Side-chain replacements in a nanobody against a DNA methylase domain protein

The target is a DNA methylase N-4/N-6 domain-containing protein from a marine sediment metagenome: MTKPFAPEFKREEHGWITFPPDQQDRKSLFFPNGVMKHPAKMNFHLQQAIIKYVAEPGNVLLDPFGGTGTLMIAALQGYRVILLEIEDGYHRLQLEAAANLDIQVPGAGQLVTLLHGDNRMLLPIPCNHVITSPPYAQAMKATKVRKRREDAPDNWLVEQDERMLAYSKSPRNISKINPFLYNMEMRKIYQLCYQSLPVGGTMTTVIKDRIVDGKRVYLSKWADKVCKAAGFTLELWEKWKALGHGFTKIAASQGKQVVWDEDILIYRRTT

The starting nanobody, numbered sequentially along its chain, is: EVQLVESGGGLVQAGGSLRLSCVASGIILQYVYTAWYRQPPGNERDWVATIFLSTKIYADSVKGRFTVSRDNAKNTLYLQMNSLEPEDTATYYCWDELSDIWGQGTLVTVSS

Every structure here, and every gain, loss or lack of change, is computed rather than measured.

The first step is F52A in the nanobody's CDR2, where the phenylalanine rests against target H45 and Q48. Predicted affinity is much lower. The model cannot place the variant with confidence, which suggests that the ring is an anchor that a methyl group cannot replace.

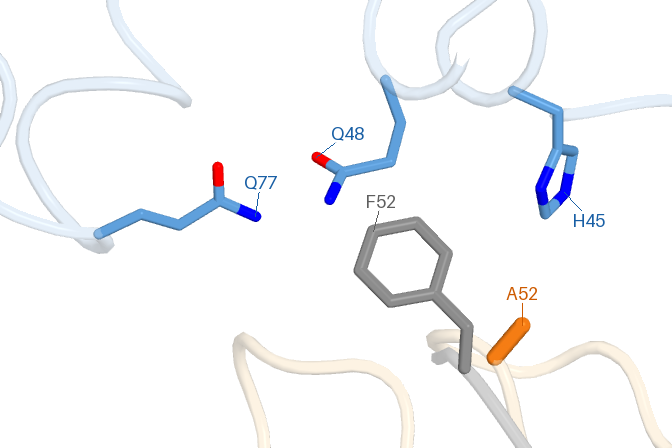
F52A beside target H45, Q48 and Q77, with the old side chain gray, the new one orange and target residues blue. Each close-up shows one of several predicted models, with close polar atoms joined by dashes; the text goes by what most predictions agree on, which may be fewer bonds.

T55N replaces a CDR2 threonine that touches target P20 and H45 and hydrogen-bonds to the histidine. The modelled interaction gets weaker. Asparagine keeps both neighbors but loses the hydrogen bond, and nanobody I57 loses contact with target F9, probably adding to the cost.

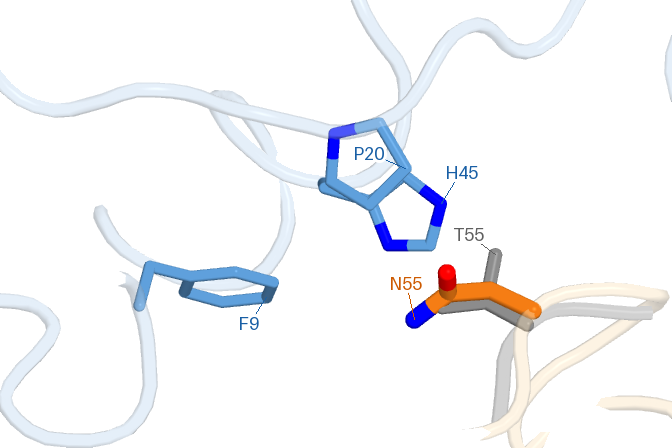
T55N with target F9, P20 and H45.

In CDR3, L98I changes a leucine lying against target Q77 and Y79. Predicted affinity is about the same. Isoleucine, similar in size and character, touches the same residues, and a new salt bridge from nanobody D60 to target K10 brings no evident gain. The starting design remains the current lead.

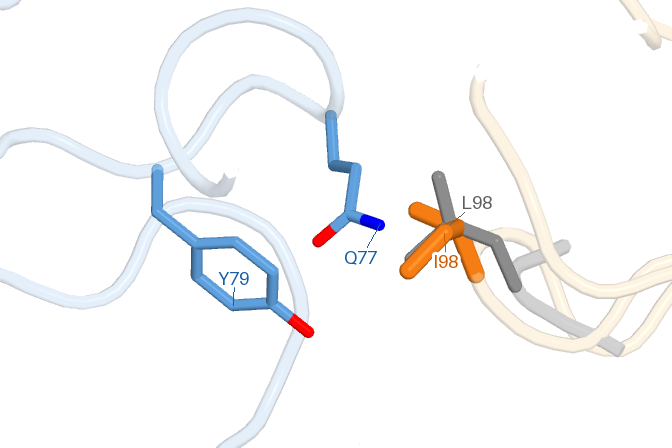
L98I with target Q77 and Y79.

S54V replaces a CDR2 serine that hydrogen-bonds to target D25 through both side chain and backbone. This is predicted to improve binding, and the variant becomes the current lead. Valine keeps the backbone bond and nestles against target Q24 and D25, while the backbone of nanobody T55 also bonds to D25 and the D60 salt bridge appears again. Closer packing and the added backbone bond likely outweigh the lost hydroxyl.

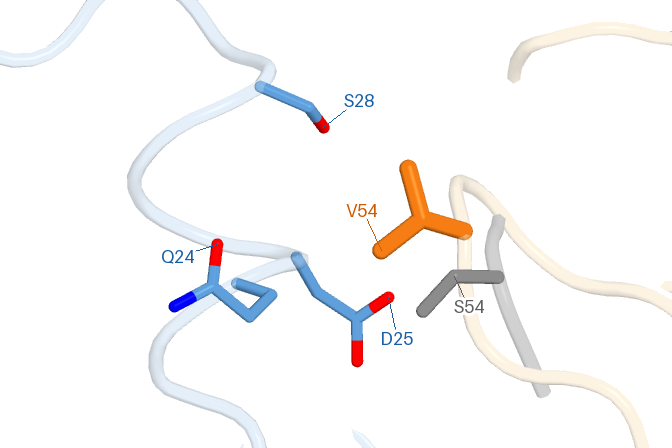
S54V with target Q24, D25 and S28.

The next step, Y33T, is in CDR1, where tyrosine contacts target F9 and Q48 and hydrogen-bonds to H45. The replacement is computed to be strongly unfavorable. Threonine makes no lasting contact with the target, presumably because it is too short to carry its hydroxyl across the gap.

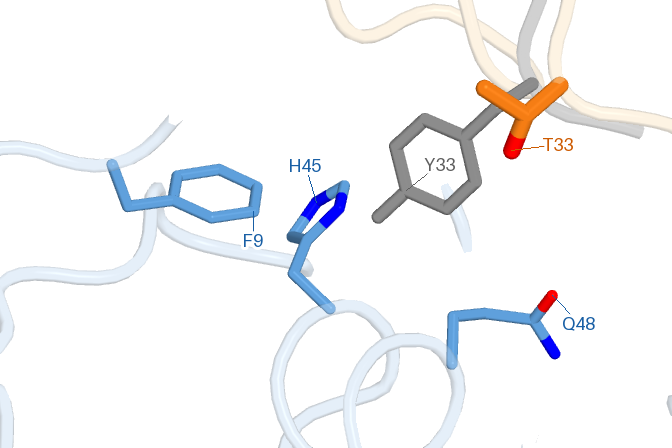
Y33T with target F9, H45 and Q48.

L98Y returns to the leucine beside target Q77 and Y79. By the model, this variant is much less likely to bind. Tyrosine holds on to Q77 but loses Y79, although nanobody L53 gains contact with target F44. A long, flat ring may fit poorly where compact aliphatic side chains sit well.

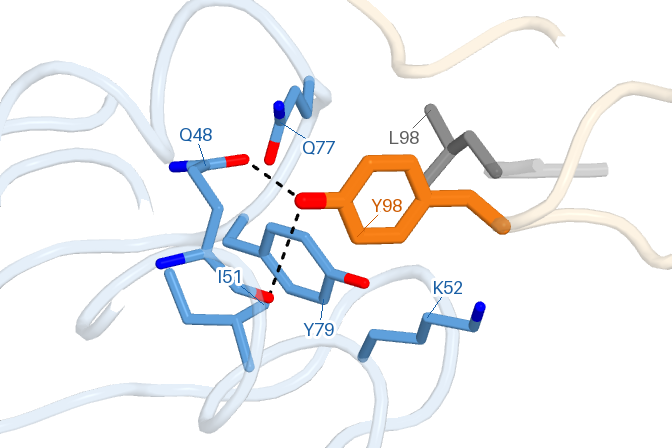
L98Y with target Q48, I51, K52, Q77 and Y79.

F52W enlarges the ring that, in the current lead, touches target H45, Q48 and I73. The modelled interaction gets far weaker. Tryptophan keeps these neighbors and adds F44, but nanobody Y31 loses contact with target L29. The extra bulk may nudge the surrounding loops out of position.

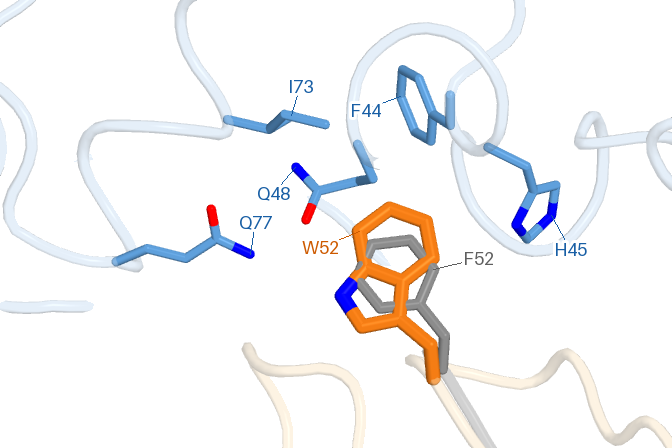
F52W with target F44, H45, Q48, I73 and Q77.

E97Y replaces a CDR3 glutamate that forms a salt bridge with target K52 but also sits near the like charge of target E8. Predicted affinity is much higher, making this the current lead, with V54 retained. Tyrosine lies against E8, Q48, A49 and K52, and a backbone hydrogen bond links it to K52. Nanobody Y33, W95 and L98 gain contacts with target H45, E8 and I51, respectively. Relieving repulsion and covering more surface probably more than repay the loss of the K52 and K10 salt bridges and of T55's hydrogen bond to H45.

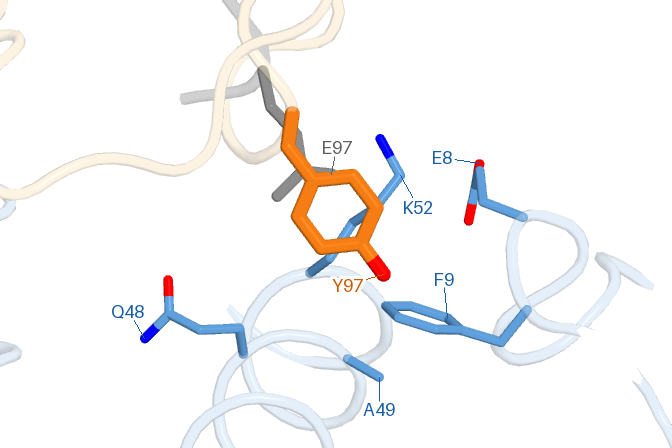
E97Y with target E8, F9, Q48, A49 and K52.

Y31W alters a CDR1 tyrosine that touches target L29, L76 and V105 and hydrogen-bonds to Q104, with a backbone bond to Q77. It is predicted to impair binding severely. Tryptophan keeps the hydrophobic neighbors and the backbone bond, but now touches Q104 without bonding to it. The missing hydroxyl and larger ring may both matter.

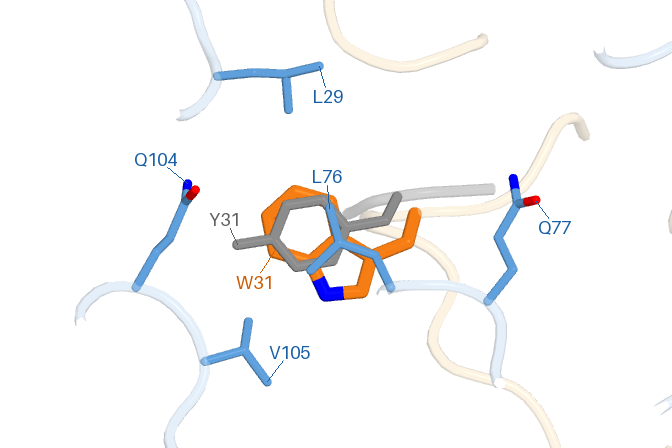
Y31W with target L29, L76, Q77, Q104 and V105.

F52Y adds a hydroxyl to the ring beside target H45, Q48 and I73. The change is computed to be highly unfavorable. Both this residue and nanobody L53 lose I73 and touch target F44 instead. Taken with the alanine and tryptophan results, this suggests a site closely matched to phenylalanine.

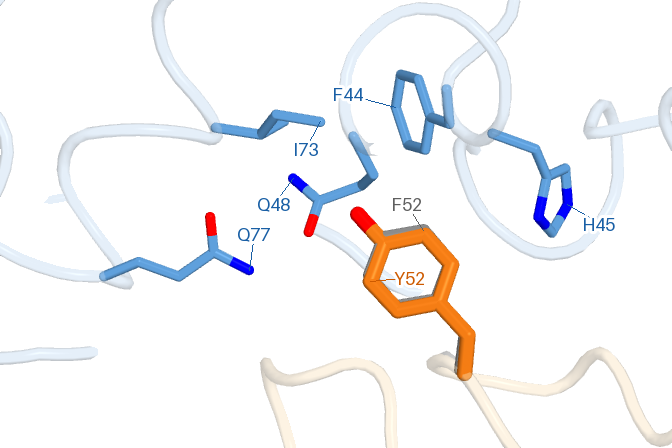
F52Y with target F44, H45, Q48, I73 and Q77.

L98F replaces the leucine, which now contacts target I51, K52 and Q77. Predicted affinity is far lower. Phenylalanine keeps these contacts and adds Q48, but nanobody Y97 loses target A49 and nanobody L53 trades target I73 for F44. As with tyrosine here, the ring's bulk or shape seems to be the problem.

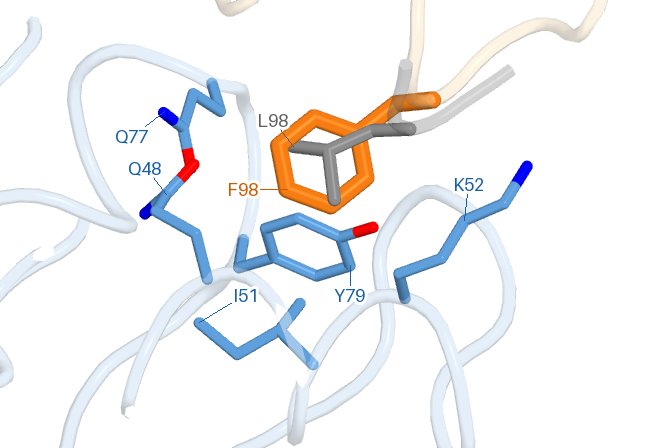
L98F with target Q48, I51, K52, Q77 and Y79.

The following step combines I57Q in CDR2 with S99R in CDR3. The isoleucine only grazes target P20, and the serine has no persistent partner. The modelled interaction gets stronger, and both replacements join the current lead. Glutamine settles against P20, while arginine reaches target P57 and hydrogen-bonds to the backbone of Q77. Nanobody L98 also gains target Q48. Longer side chains plausibly engage surface that was out of reach, but neither replacement can be credited alone.

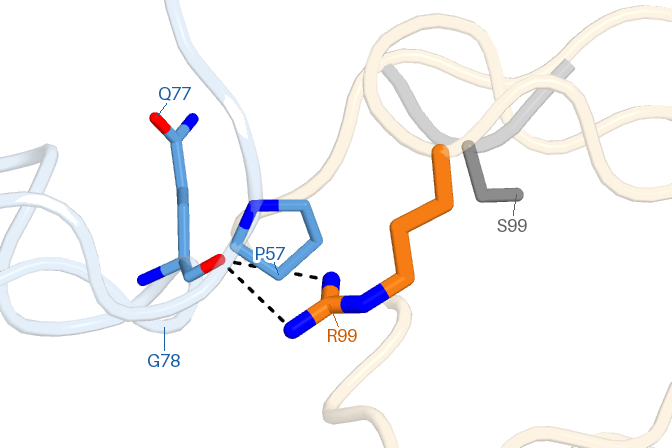
S99R with target P57, Q77 and G78.

Y33K is paired with L53F. The tyrosine touches target F9, H45 and Q48 and hydrogen-bonds to H45, while the CDR2 leucine touches target D25, L29 and I73. By the model, the variant is less likely to bind. Lysine merely brushes F9 and H45, and phenylalanine exchanges I73 for F44. Nanobody F52 and T55 also lose contacts. Removing the tyrosine is a plausible cause, given Y33T, though the two effects cannot be separated.

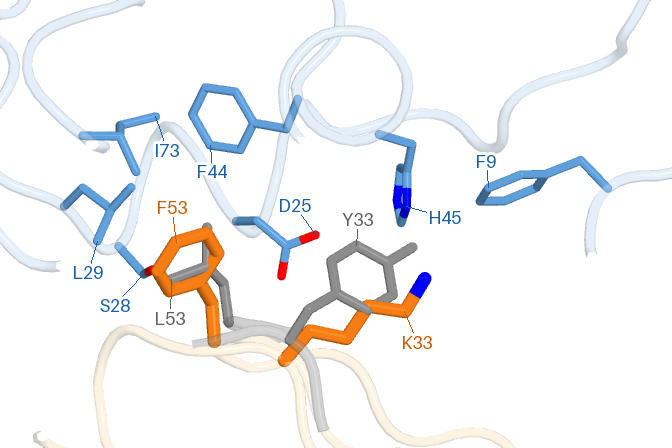
L53F and Y33K with target F9, D25, S28, L29, F44, H45 and I73.

Y97W enlarges the ring lying against target E8, Q48, A49 and K52. Predicted affinity is lower. Tryptophan preserves those contacts and the backbone bond to K52, adds F9 and hydrogen-bonds to E8, while nanobody L98 loses target Q48. The contacts do not readily explain the decline.

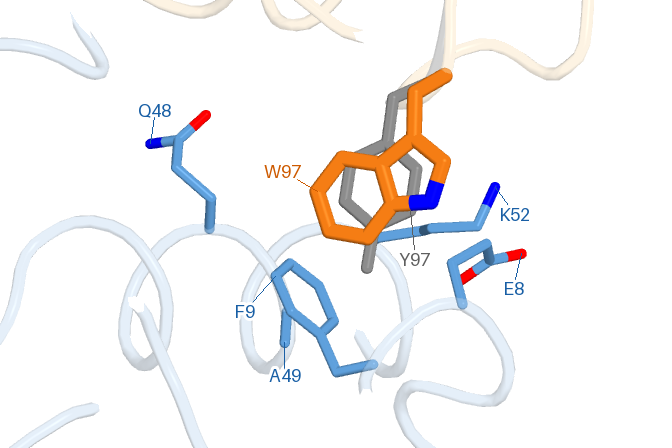
Y97W with target E8, F9, Q48, A49 and K52.

Another step joins L53F to R99K. The leucine contacts target D25, L29 and I73, and the arginine touches target P57 and bonds to the Q77 backbone. The pair is predicted to impair binding greatly. Lysine loses that bond and hardly reaches P57. Phenylalanine adds target F44 and L76, but nanobody I28, Y31 and F52 lose target V105, L29 and I73, respectively. Crowding at 53, the lost bond at 99, or both could be responsible.

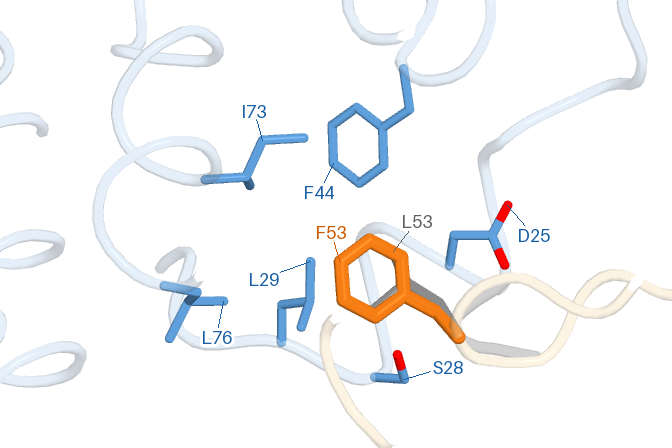
L53F with target D25, S28, L29, F44, I73 and L76.

The best design overall carries S54V, I57Q, E97Y and S99R, with a confidently modelled interface and much higher predicted affinity than the start: EVQLVESGGGLVQAGGSLRLSCVASGIILQYVYTAWYRQPPGNERDWVATIFLVTKQYADSVKGRFTVSRDNAKNTLYLQMNSLEPEDTATYYCWDYLRDIWGQGTLVTVSS

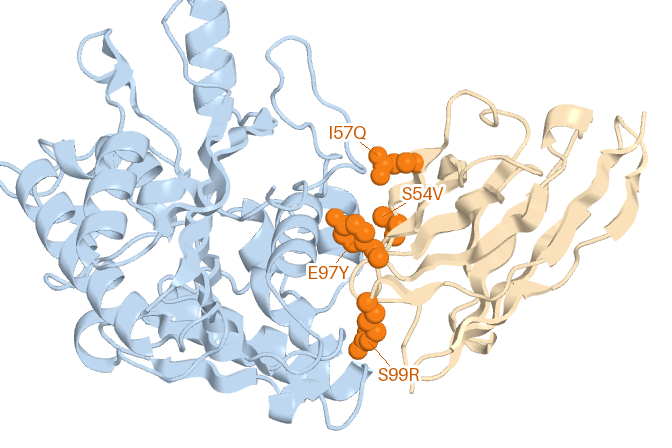
The final complex, with the target pale blue, the nanobody pale orange and side chains that differ from the start as orange spheres.

For this target, the predictions favor an aromatic core in the nanobody: Y31 by target L29, L76 and Q104, Y33 by H45, F52 among H45, Q48 and I73, and a neutral tyrosine at 97 between E8 and K52. Around that core they favor a compact aliphatic residue at 98, valine at 54 and threonine at 55 near target D25, and, as a pair, glutamine at 57 by target P20 with arginine at 99 reaching the Q77 backbone.

They argue against shrinking the rings at 33 or 52, enlarging those at 31, 52 or 97, putting a ring at 98, or placing an acid at 97 near target E8. Leucine is the safer choice at 53, although phenylalanine appears there only alongside other replacements. A larger side chain that gains contacts is often still computed to be unfavorable, especially when other nanobody residues lose theirs.